Researcher: Which surface does this nanobody cover on its target, a DUF7344 domain-containing protein from Natronococcus? Both chains are numbered sequentially, with no antibody numbering scheme.

Target: MGSENYTVSVSHRSDEILSSLSNTQRRRVMLYLQQEGPASKSEIAHQLITWKYDSHSDEISDKAVKRVKMNLHHKHLPELKDAGLVEYDRRSEMVLVRDLPELAELCLDHCESADLPS

Starting nanobody: EVQLVESGGGLVQPGGSLRLSCAASGRTFSELNFGWFRQAPGKGRELVASIHRRDNPTYYPDSVEGRFTISRDNAKRMVYLQMNSLRAEDTAVYYCAAKAQIRRGSWDIYWGQGTQVTVSS

The two are predicted to dock like this:
């Protein structure tokens, strides 16, 4: 009887991690933070735009930039935070990863070649 | 563990220049990424410059682009912020921050105590 509670808890945690990583932009956020460390929302948005538009920032519309920033702020960061994958530094609101679960690391490693430009 | 001490703040007239310094002690200076942040009264802490451990600046917001320059000297274990063409809006406490990798994919951030910059006529 107690083992079923442990199994459900482990499955729920895995579901949270996998669900949070089922989106390319959320995986790109995690890959950036994994590689470069703590970053502001502005830094993260800049990198996501660069990866999405292949470094042609001068040619990117203001509407596209605003959409990336709004999705990051309202959807992606909250989902990653709720899954326990990112934290916010209280002083600076910088986003960081202090403890990356092994399942998340495996997912990010597997997807990296497809998610990031060469 | 990293300890950071900022210096070089002060009072300056609009259009003037200041150079901030950040002395880093502890381990492995050459493996740290750094940033300068500022906090004006009543506002949150804002990133104004960041620099990679390989000496390349990695970010400036539009508000300081072309006026501020971050640099580092690994031999002296110093990080600098050159601030030119200062404006009243640049008045803030400026903080040095170090980003340290604890292990693969895991990071922490360390803060200095800050140095006051006041731009006033």
């Amino acid at each position: 009887m107690g083992s079923e509670n442990y199994t459900v808890s482990v499955s729920h945690r895995s579901d949270e991690i996998l669900s949070s990583l089922s989106n390319t932009q959320r995986r790109r956020v995690m890959l950036y933070l994994q590689q470069e460390g703590p970053a502001s929302k502005s830094e993260i948005a800049h990198q996501l735009i660069t990866w999405k538009y292949d470094s042609h920032s001068d040619e990117i519309s203001d509407k596209a930039v605003k959409r990336v920033k709004m999705n990051l702020h309202h959807k992606h960061l909250p989902e990653l935070k709720d899954a326990g994958l990112v934290e916010y530094d209280r002083r600076s609101e910088m986003v960081l990863v202090r403890d990356l679960p092994e399942l998340a690391e495996l997912c990010l490693d597997h997807c990296e070649s497809a998610d990031l430009p060469s | 563990e990293v300890q950071l001490v900022e210096s070089g703040g002060g009072l300056v007239q609009p259009g003037g220049s200041l150079r901030l310094s950040c002395a880093a002690s502890g381990r492995t200076f050459s493996e740290l990424n750094f940033g300068w942040f500022r906090q004006a009264p009543g506002k949150g802490r804002e990133l104004v410059a960041s620099i990679h451990r390989r000496d390349n600046p990695t970010y400036y917001p539009d508000s300081v682009e072309g006026r501020f320059t971050i640099s580092r000297d690994n031999a002296k274990r110093m990080v600098y912020l050159q601030m030119n063409s200062l404006r009243a809006e640049d008045t803030a406490v400026y903080y040095c921050a170090a980003k340290a990798q604890i292990r693969r994919g895991s990071w922490d951030i360390y803060w200095g105590q800050g140095t006051q910059v006041t731009v006033s006529s």

Modeller: It covers a largely acidic patch of helices, loops and strands. The nanobody's CDR3 lies across target residues Leu33 to Pro38 and Val97 to Asp109, while CDR1 reaches target Glu36, CDR2 meets Glu43, and the framework rests on Arg91, Ser92 and Met94. The structures here are models, so every effect on binding is a prediction, not a measurement.

Researcher: What does G105R do in CDR3?

Modeller: The variant is expected to bind about as well as the parent sequence, meaning the best design so far, which stays unchanged. Gly105 only grazes the target. Arginine hydrogen-bonds to target Gln34, lies against Leu100 and forms salt bridges with Asp109 and Glu112. Those contacts bring no clear gain, perhaps because exposed charges are already well served by water.

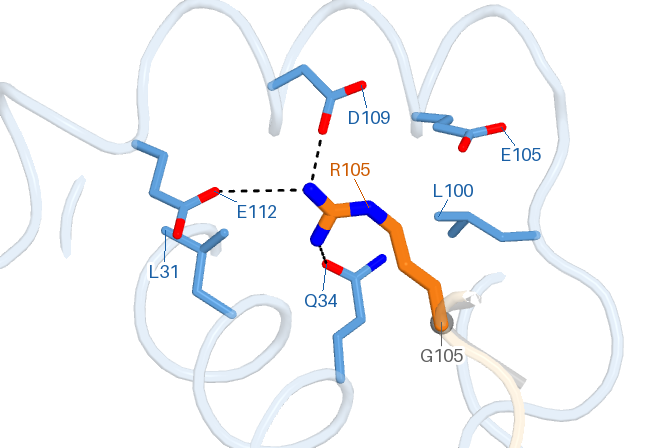
G105R, with the old side chain gray, the new one orange and target residues blue, including Gln34, Leu100, Asp109 and Glu112. In every panel, a dashed line is a polar contact in that particular model; the text follows the consensus of the predictions, so the two can differ.

Researcher: And R104N, next door?

Modeller: That is expected to be a stronger binder, and it becomes the parent sequence. Arginine's salt bridges with target Glu105 and Asp109 give way to a hydrogen bond from asparagine to Glu105, and the nanobody's His52 settles against target Glu36. Why this trade helps is unclear from the contacts.

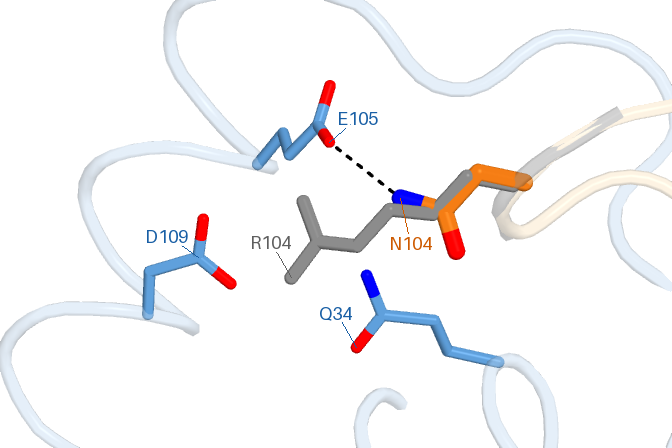
R104N beside target Gln34, Glu105 and Asp109.

Researcher: How does G105L fare?

Modeller: It is expected to be a weaker binder, so glycine stays. Leucine rests against target Gln34, but the nanobody loses the contact of Phe37 with target Ser92 and the salt bridge of Arg103 with target Asp99. The greasy side chain may shift the binder slightly.

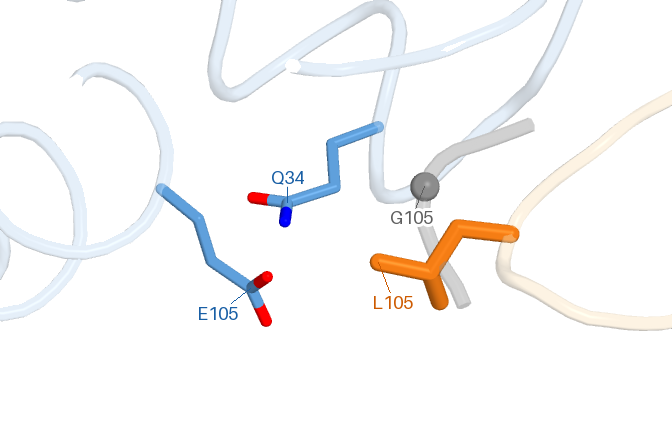
G105L near target Gln34 and Glu105.

Researcher: What about N104K+G105L+S106G, all in CDR3?

Modeller: A weaker binder is expected, and the set is dropped. Leucine touches target Gln34, Leu100 and Glu105, but lysine finds no lasting partner to replace asparagine's bond to Glu105. Glycine gives up serine's hydrogen bond to the target's Arg98 backbone. Any of the three could contribute.

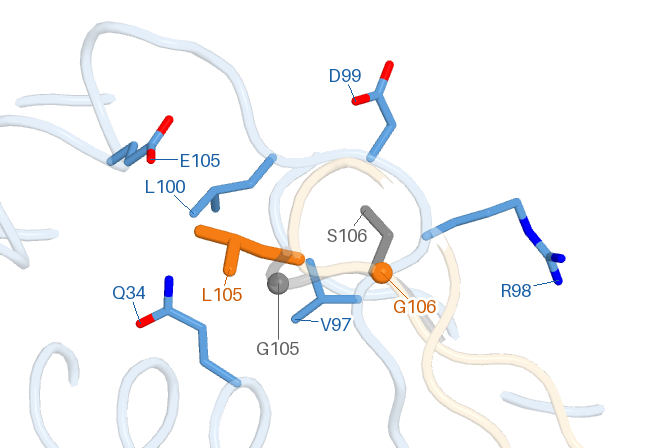
G105L and S106G among target Gln34, Arg98, Leu100 and Glu105.

Researcher: Suppose the trial spans CDR1 and CDR3, with N33Y+G105T+D108L.

Modeller: The combination is expected to be a weaker binder and is not kept. Threonine meets target Leu100, but tyrosine loses asparagine's hydrogen bond to the target's Glu36 backbone, and leucine cannot replace aspartate's salt bridge with target Arg98. Framework contacts with target Ser92 also go, so no single cause stands out.

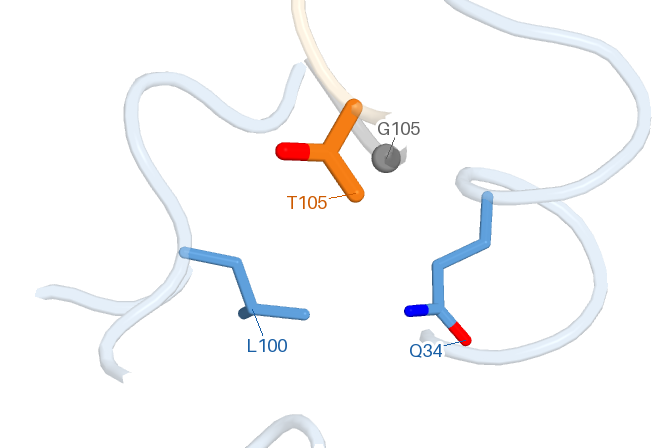
G105T beside target Gln34 and Leu100.

Researcher: What comes of R53Y+G105E+I109L?

Modeller: It is expected to be a much weaker binder, and the parent sequence stands. In the parent, Arg53 of CDR2 and Gly105 only brush the target, while Ile109 sits on target Pro38, Asp89 and Met94. The variant has no reliable placement. An acid near target Glu105 or a reshaped side chain at binder position 109 might be responsible.

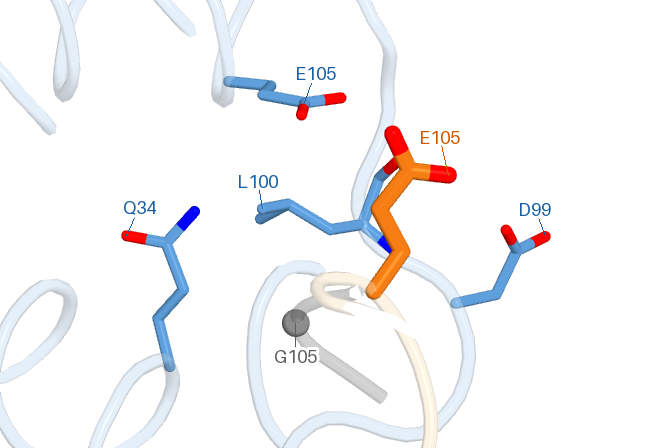
G105E, with the variant laid onto the earlier design's pose, near target Gln34, Asp99, Leu100 and Glu105.

Researcher: And S50Y alone, in CDR2?

Modeller: A much weaker binder is expected, so serine remains. Ser50 hydrogen-bonds to target Glu43, whereas with tyrosine the complex cannot be modelled with confidence. The ring is probably too large for this spot.

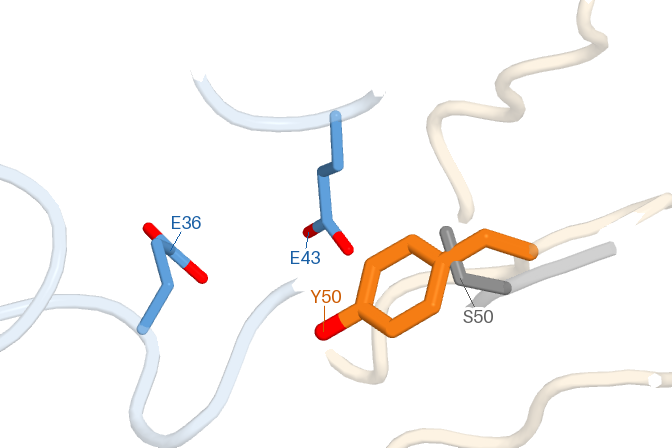
S50Y near target Glu36 and Glu43.

Researcher: What does N56G do in the same loop?

Modeller: It is expected to be a weaker binder and is set aside. Neither residue keeps a contact with the target, although the nanobody's Lys99 slips off target Met94. Glycine might loosen CDR2, but the contacts offer no direct explanation.

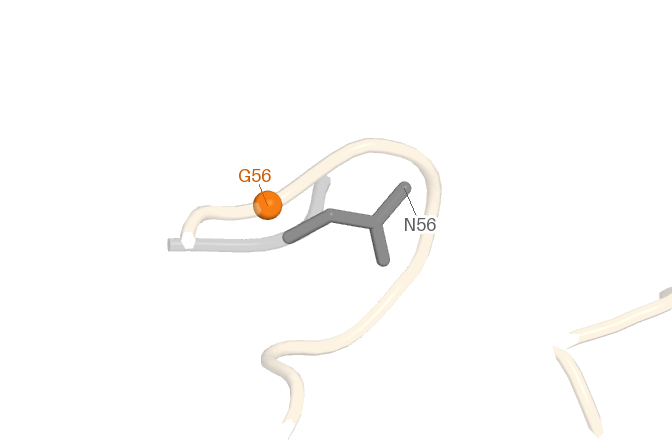
N56G, with no target residue close enough to be drawn.

Researcher: How about N33L+S50I+N104S, one swap in each CDR?

Modeller: This variant is expected to be a weaker binder, leaving the parent sequence in place. The old residues hydrogen-bond to the target's Glu36 backbone, Glu43 and Glu105, respectively, and their replacements merely skim those partners. Leucine and isoleucine have no polar side-chain groups, and serine may be too short, though their shares cannot be separated.

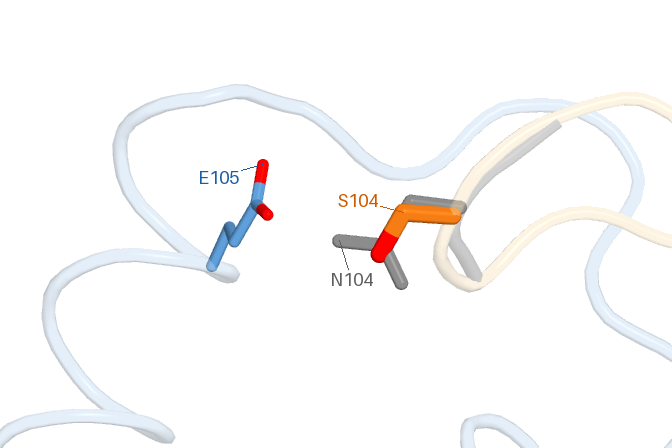
N104S beside target Glu105.

Researcher: What happens with K99F in CDR3?

Modeller: It is expected to be a much stronger binder and becomes the parent sequence. Lysine lies on target Pro38 and Met94, with a hydrogen bond to the Pro38 backbone and a salt bridge to Glu43. Phenylalanine keeps only the packing. A rigid, nonpolar ring probably suits this hydrophobic patch better than a charge that must shed water to sit there.

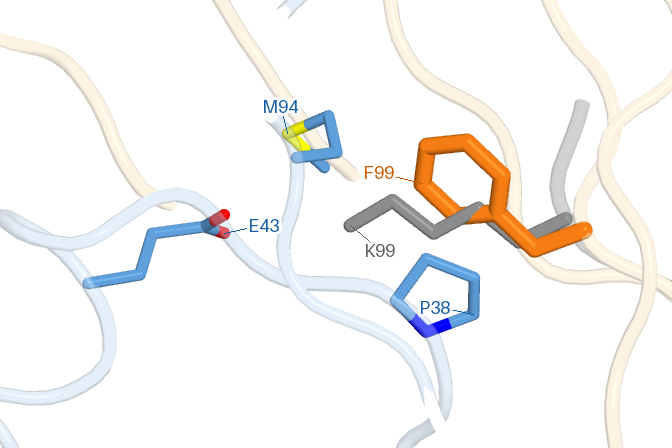
K99F with target Pro38, Glu43 and Met94.

Researcher: And H52K+R103K+G105S, across CDR2 and CDR3?

Modeller: Little change in binding is expected, and the set is not adopted. Like histidine, Lys52 touches and hydrogen-bonds to target Glu36, now at its backbone, and it adds a salt bridge to Glu43. Ser105 bonds to target Gln34 and meets Leu100, while neither residue at 103 holds a partner. The gains may be offset by lost bonds from the nanobody's Ser50 to target Glu43 and from Ser106 to the target's Leu100 backbone.

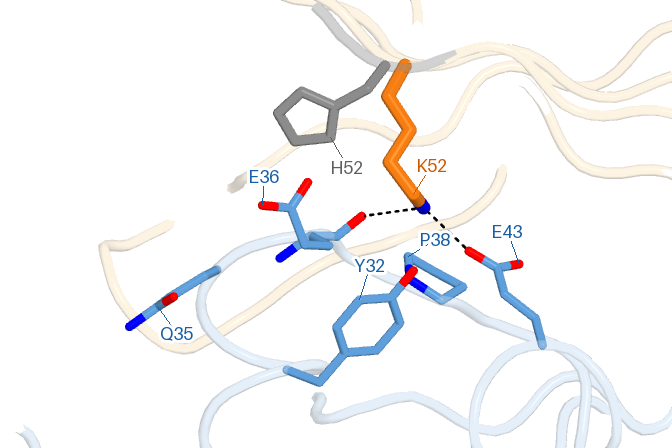
H52K near target Glu36, Pro38 and Glu43.

Researcher: What does D108E do in CDR3?

Modeller: It is expected to be a comparable binder, and aspartate stays. Both acids form a salt bridge with target Arg98, so the extra length seems to be tolerated.

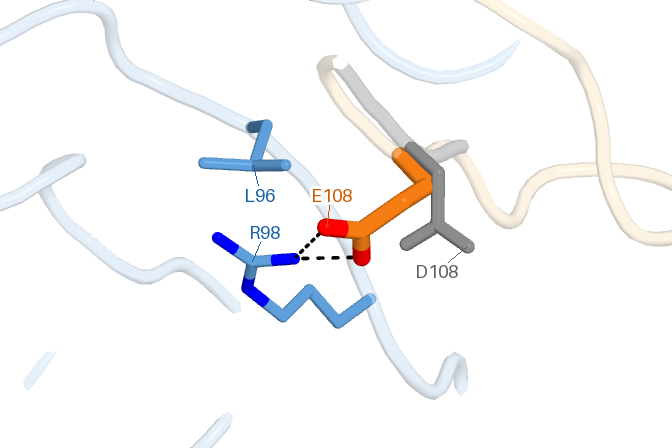
D108E beside target Leu96 and Arg98.

Researcher: And its neighbour, I109V?

Modeller: That swap is expected to give a much weaker binder and is discarded. Isoleucine presses against target Pro38 and Asp89, while valine, one carbon smaller, hardly reaches Pro38 and Leu96. It likely leaves a gap where close packing matters.

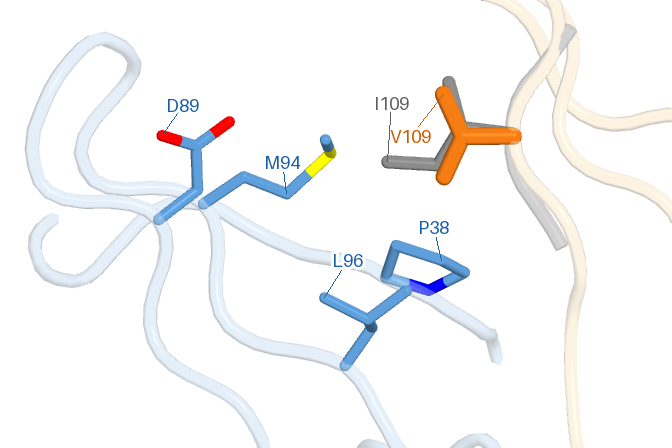
I109V among target Pro38, Asp89, Met94 and Leu96.

Researcher: What about H52K+N104R+G105S?

Modeller: Together they are expected to make a stronger binder, and all three enter the parent sequence. Lys52 again engages target Glu36 and Glu43. Arg104 replaces asparagine's hydrogen bond with salt bridges to target Glu105 and Asp109, and Ser105 bonds to target Gln34 and Glu105, where glycine offers little. The nanobody's Ser50 and Ser106 lose the same bonds as before. Comparison with H52K+R103K+G105S points toward Arg104, but those variants also differ at 103. Since removing this arginine helps in the starting design, its value probably depends on its surroundings.

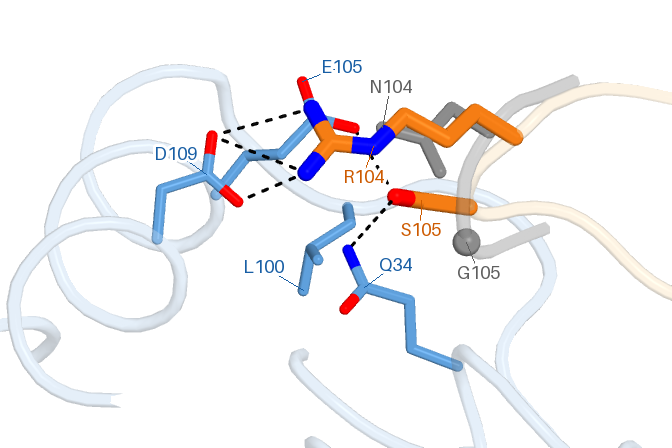
G105S and N104R with target Gln34, Leu100, Glu105 and Asp109.

Researcher: How does F99L+W107M+I109M fare, within CDR3?

Modeller: It is expected to be a much weaker binder, so none is kept. Leu99 still covers target Pro38 and Met94, and Met109 keeps isoleucine's partners while adding target Leu96. Met107 retains backbone pairing with target Val97 but loses tryptophan's hydrogen bonds to the target backbone at Leu33 and Gln34. The nanobody's Arg45 and Lys52 lose bonds to the target backbone too, despite some new contacts elsewhere. Losing two rigid rings may spoil the fit, though no swap is isolated.

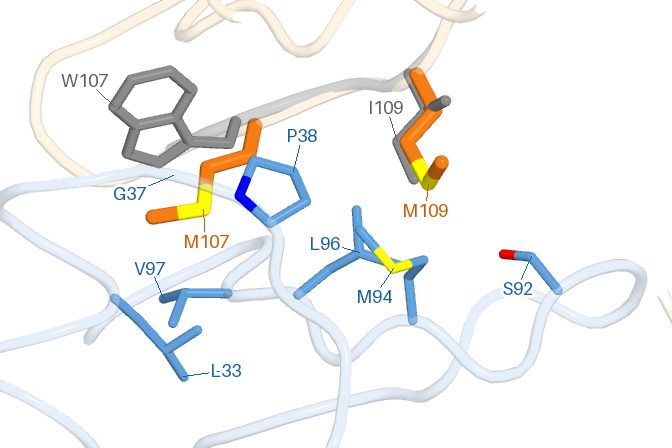
W107M and I109M among target Leu33, Pro38, Met94, Leu96 and Val97.

Researcher: And R104K+S106F+D108S, in that same loop?

Modeller: An essentially equal binder is expected, and the parent sequence holds. Lysine keeps the salt bridge to target Asp109 but not Glu105. Phenylalanine trades serine's bond to the target's Arg98 backbone for packing on Arg98 and Asp99, and Ser108 gives up the Arg98 salt bridge. New bonds from the nanobody's Gln101 and Ser105 to the target backbone may compensate.

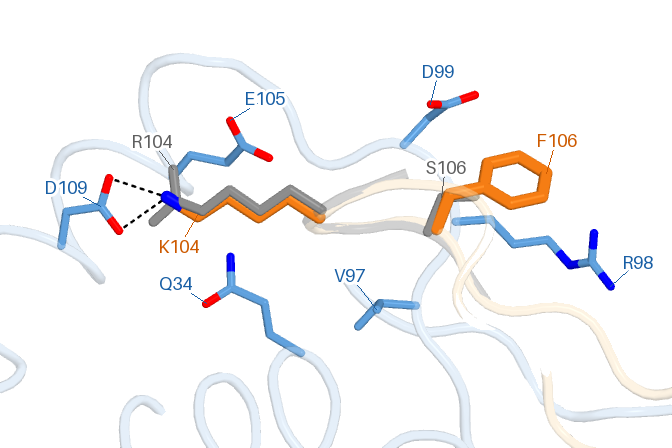
R104K and S106F near target Gln34, Arg98, Asp99, Glu105 and Asp109.

Researcher: What does N33I do in CDR1?

Modeller: It is expected to be a weaker binder, and asparagine stays. Isoleucine leans on target Glu36 but cannot hydrogen-bond to its backbone. Tyrosine and leucine also lose that bond in their combinations, which suggests that it matters.

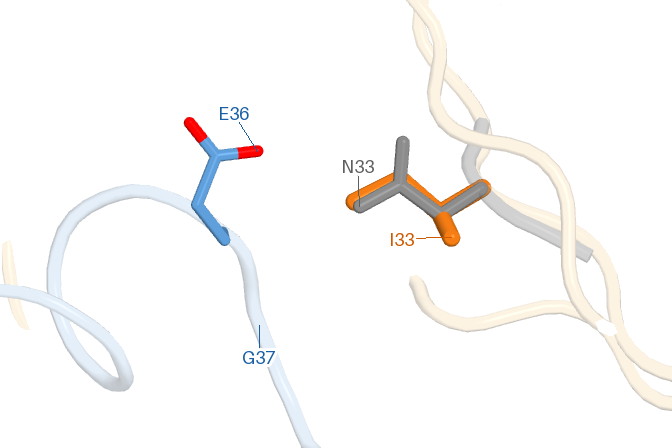
N33I beside target Glu36 and Gly37.

Researcher: Which design is best overall?

Modeller: The one from the H52K+N104R+G105S trial, which is expected to be a much stronger binder than the start and has a confidently predicted interface. With Arg104 restored, its net changes are H52K+K99F+G105S.

Final nanobody: EVQLVESGGGLVQPGGSLRLSCAASGRTFSELNFGWFRQAPGKGRELVASIKRRDNPTYYPDSVEGRFTISRDNAKRMVYLQMNSLRAEDTAVYYCAAFAQIRRSSWDIYWGQGTQVTVSS

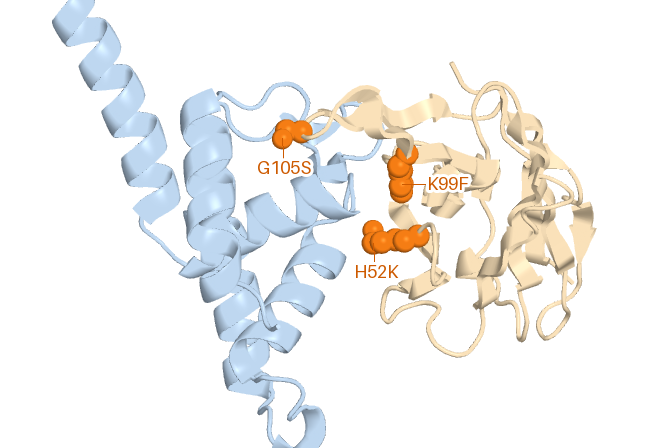
The whole final complex, with the target pale blue, the binder pale orange and side chains that differ from the start as orange spheres.

Researcher: So what does this target want from a binder?

Modeller: The predictions favor close hydrophobic packing around target Pro38 and Met94, with an aromatic ring at binder position 99 and isoleucine at 109. Beside them, the nanobody's Trp107 bonds to the target backbone, and framework Phe37, Arg45, Leu47 and Trp111 cover target Arg91, Ser92 and Met94, though none of these is tested alone.

Around that core, they favor polar partners: binder Asn33 for the target's Glu36 backbone and, as a set, Lys52, Arg104 and Ser105 for target Gln34 and the acids Glu36, Glu43, Glu105 and Asp109. Binder position 108 accepts either acid opposite target Arg98. In the binder, the predictions argue against a large ring at 50, a shorter side chain at 109, glycine at 56, and greasy replacements at 33 or 105. Even on this acidic surface, extra salt bridges do not reliably improve predicted binding.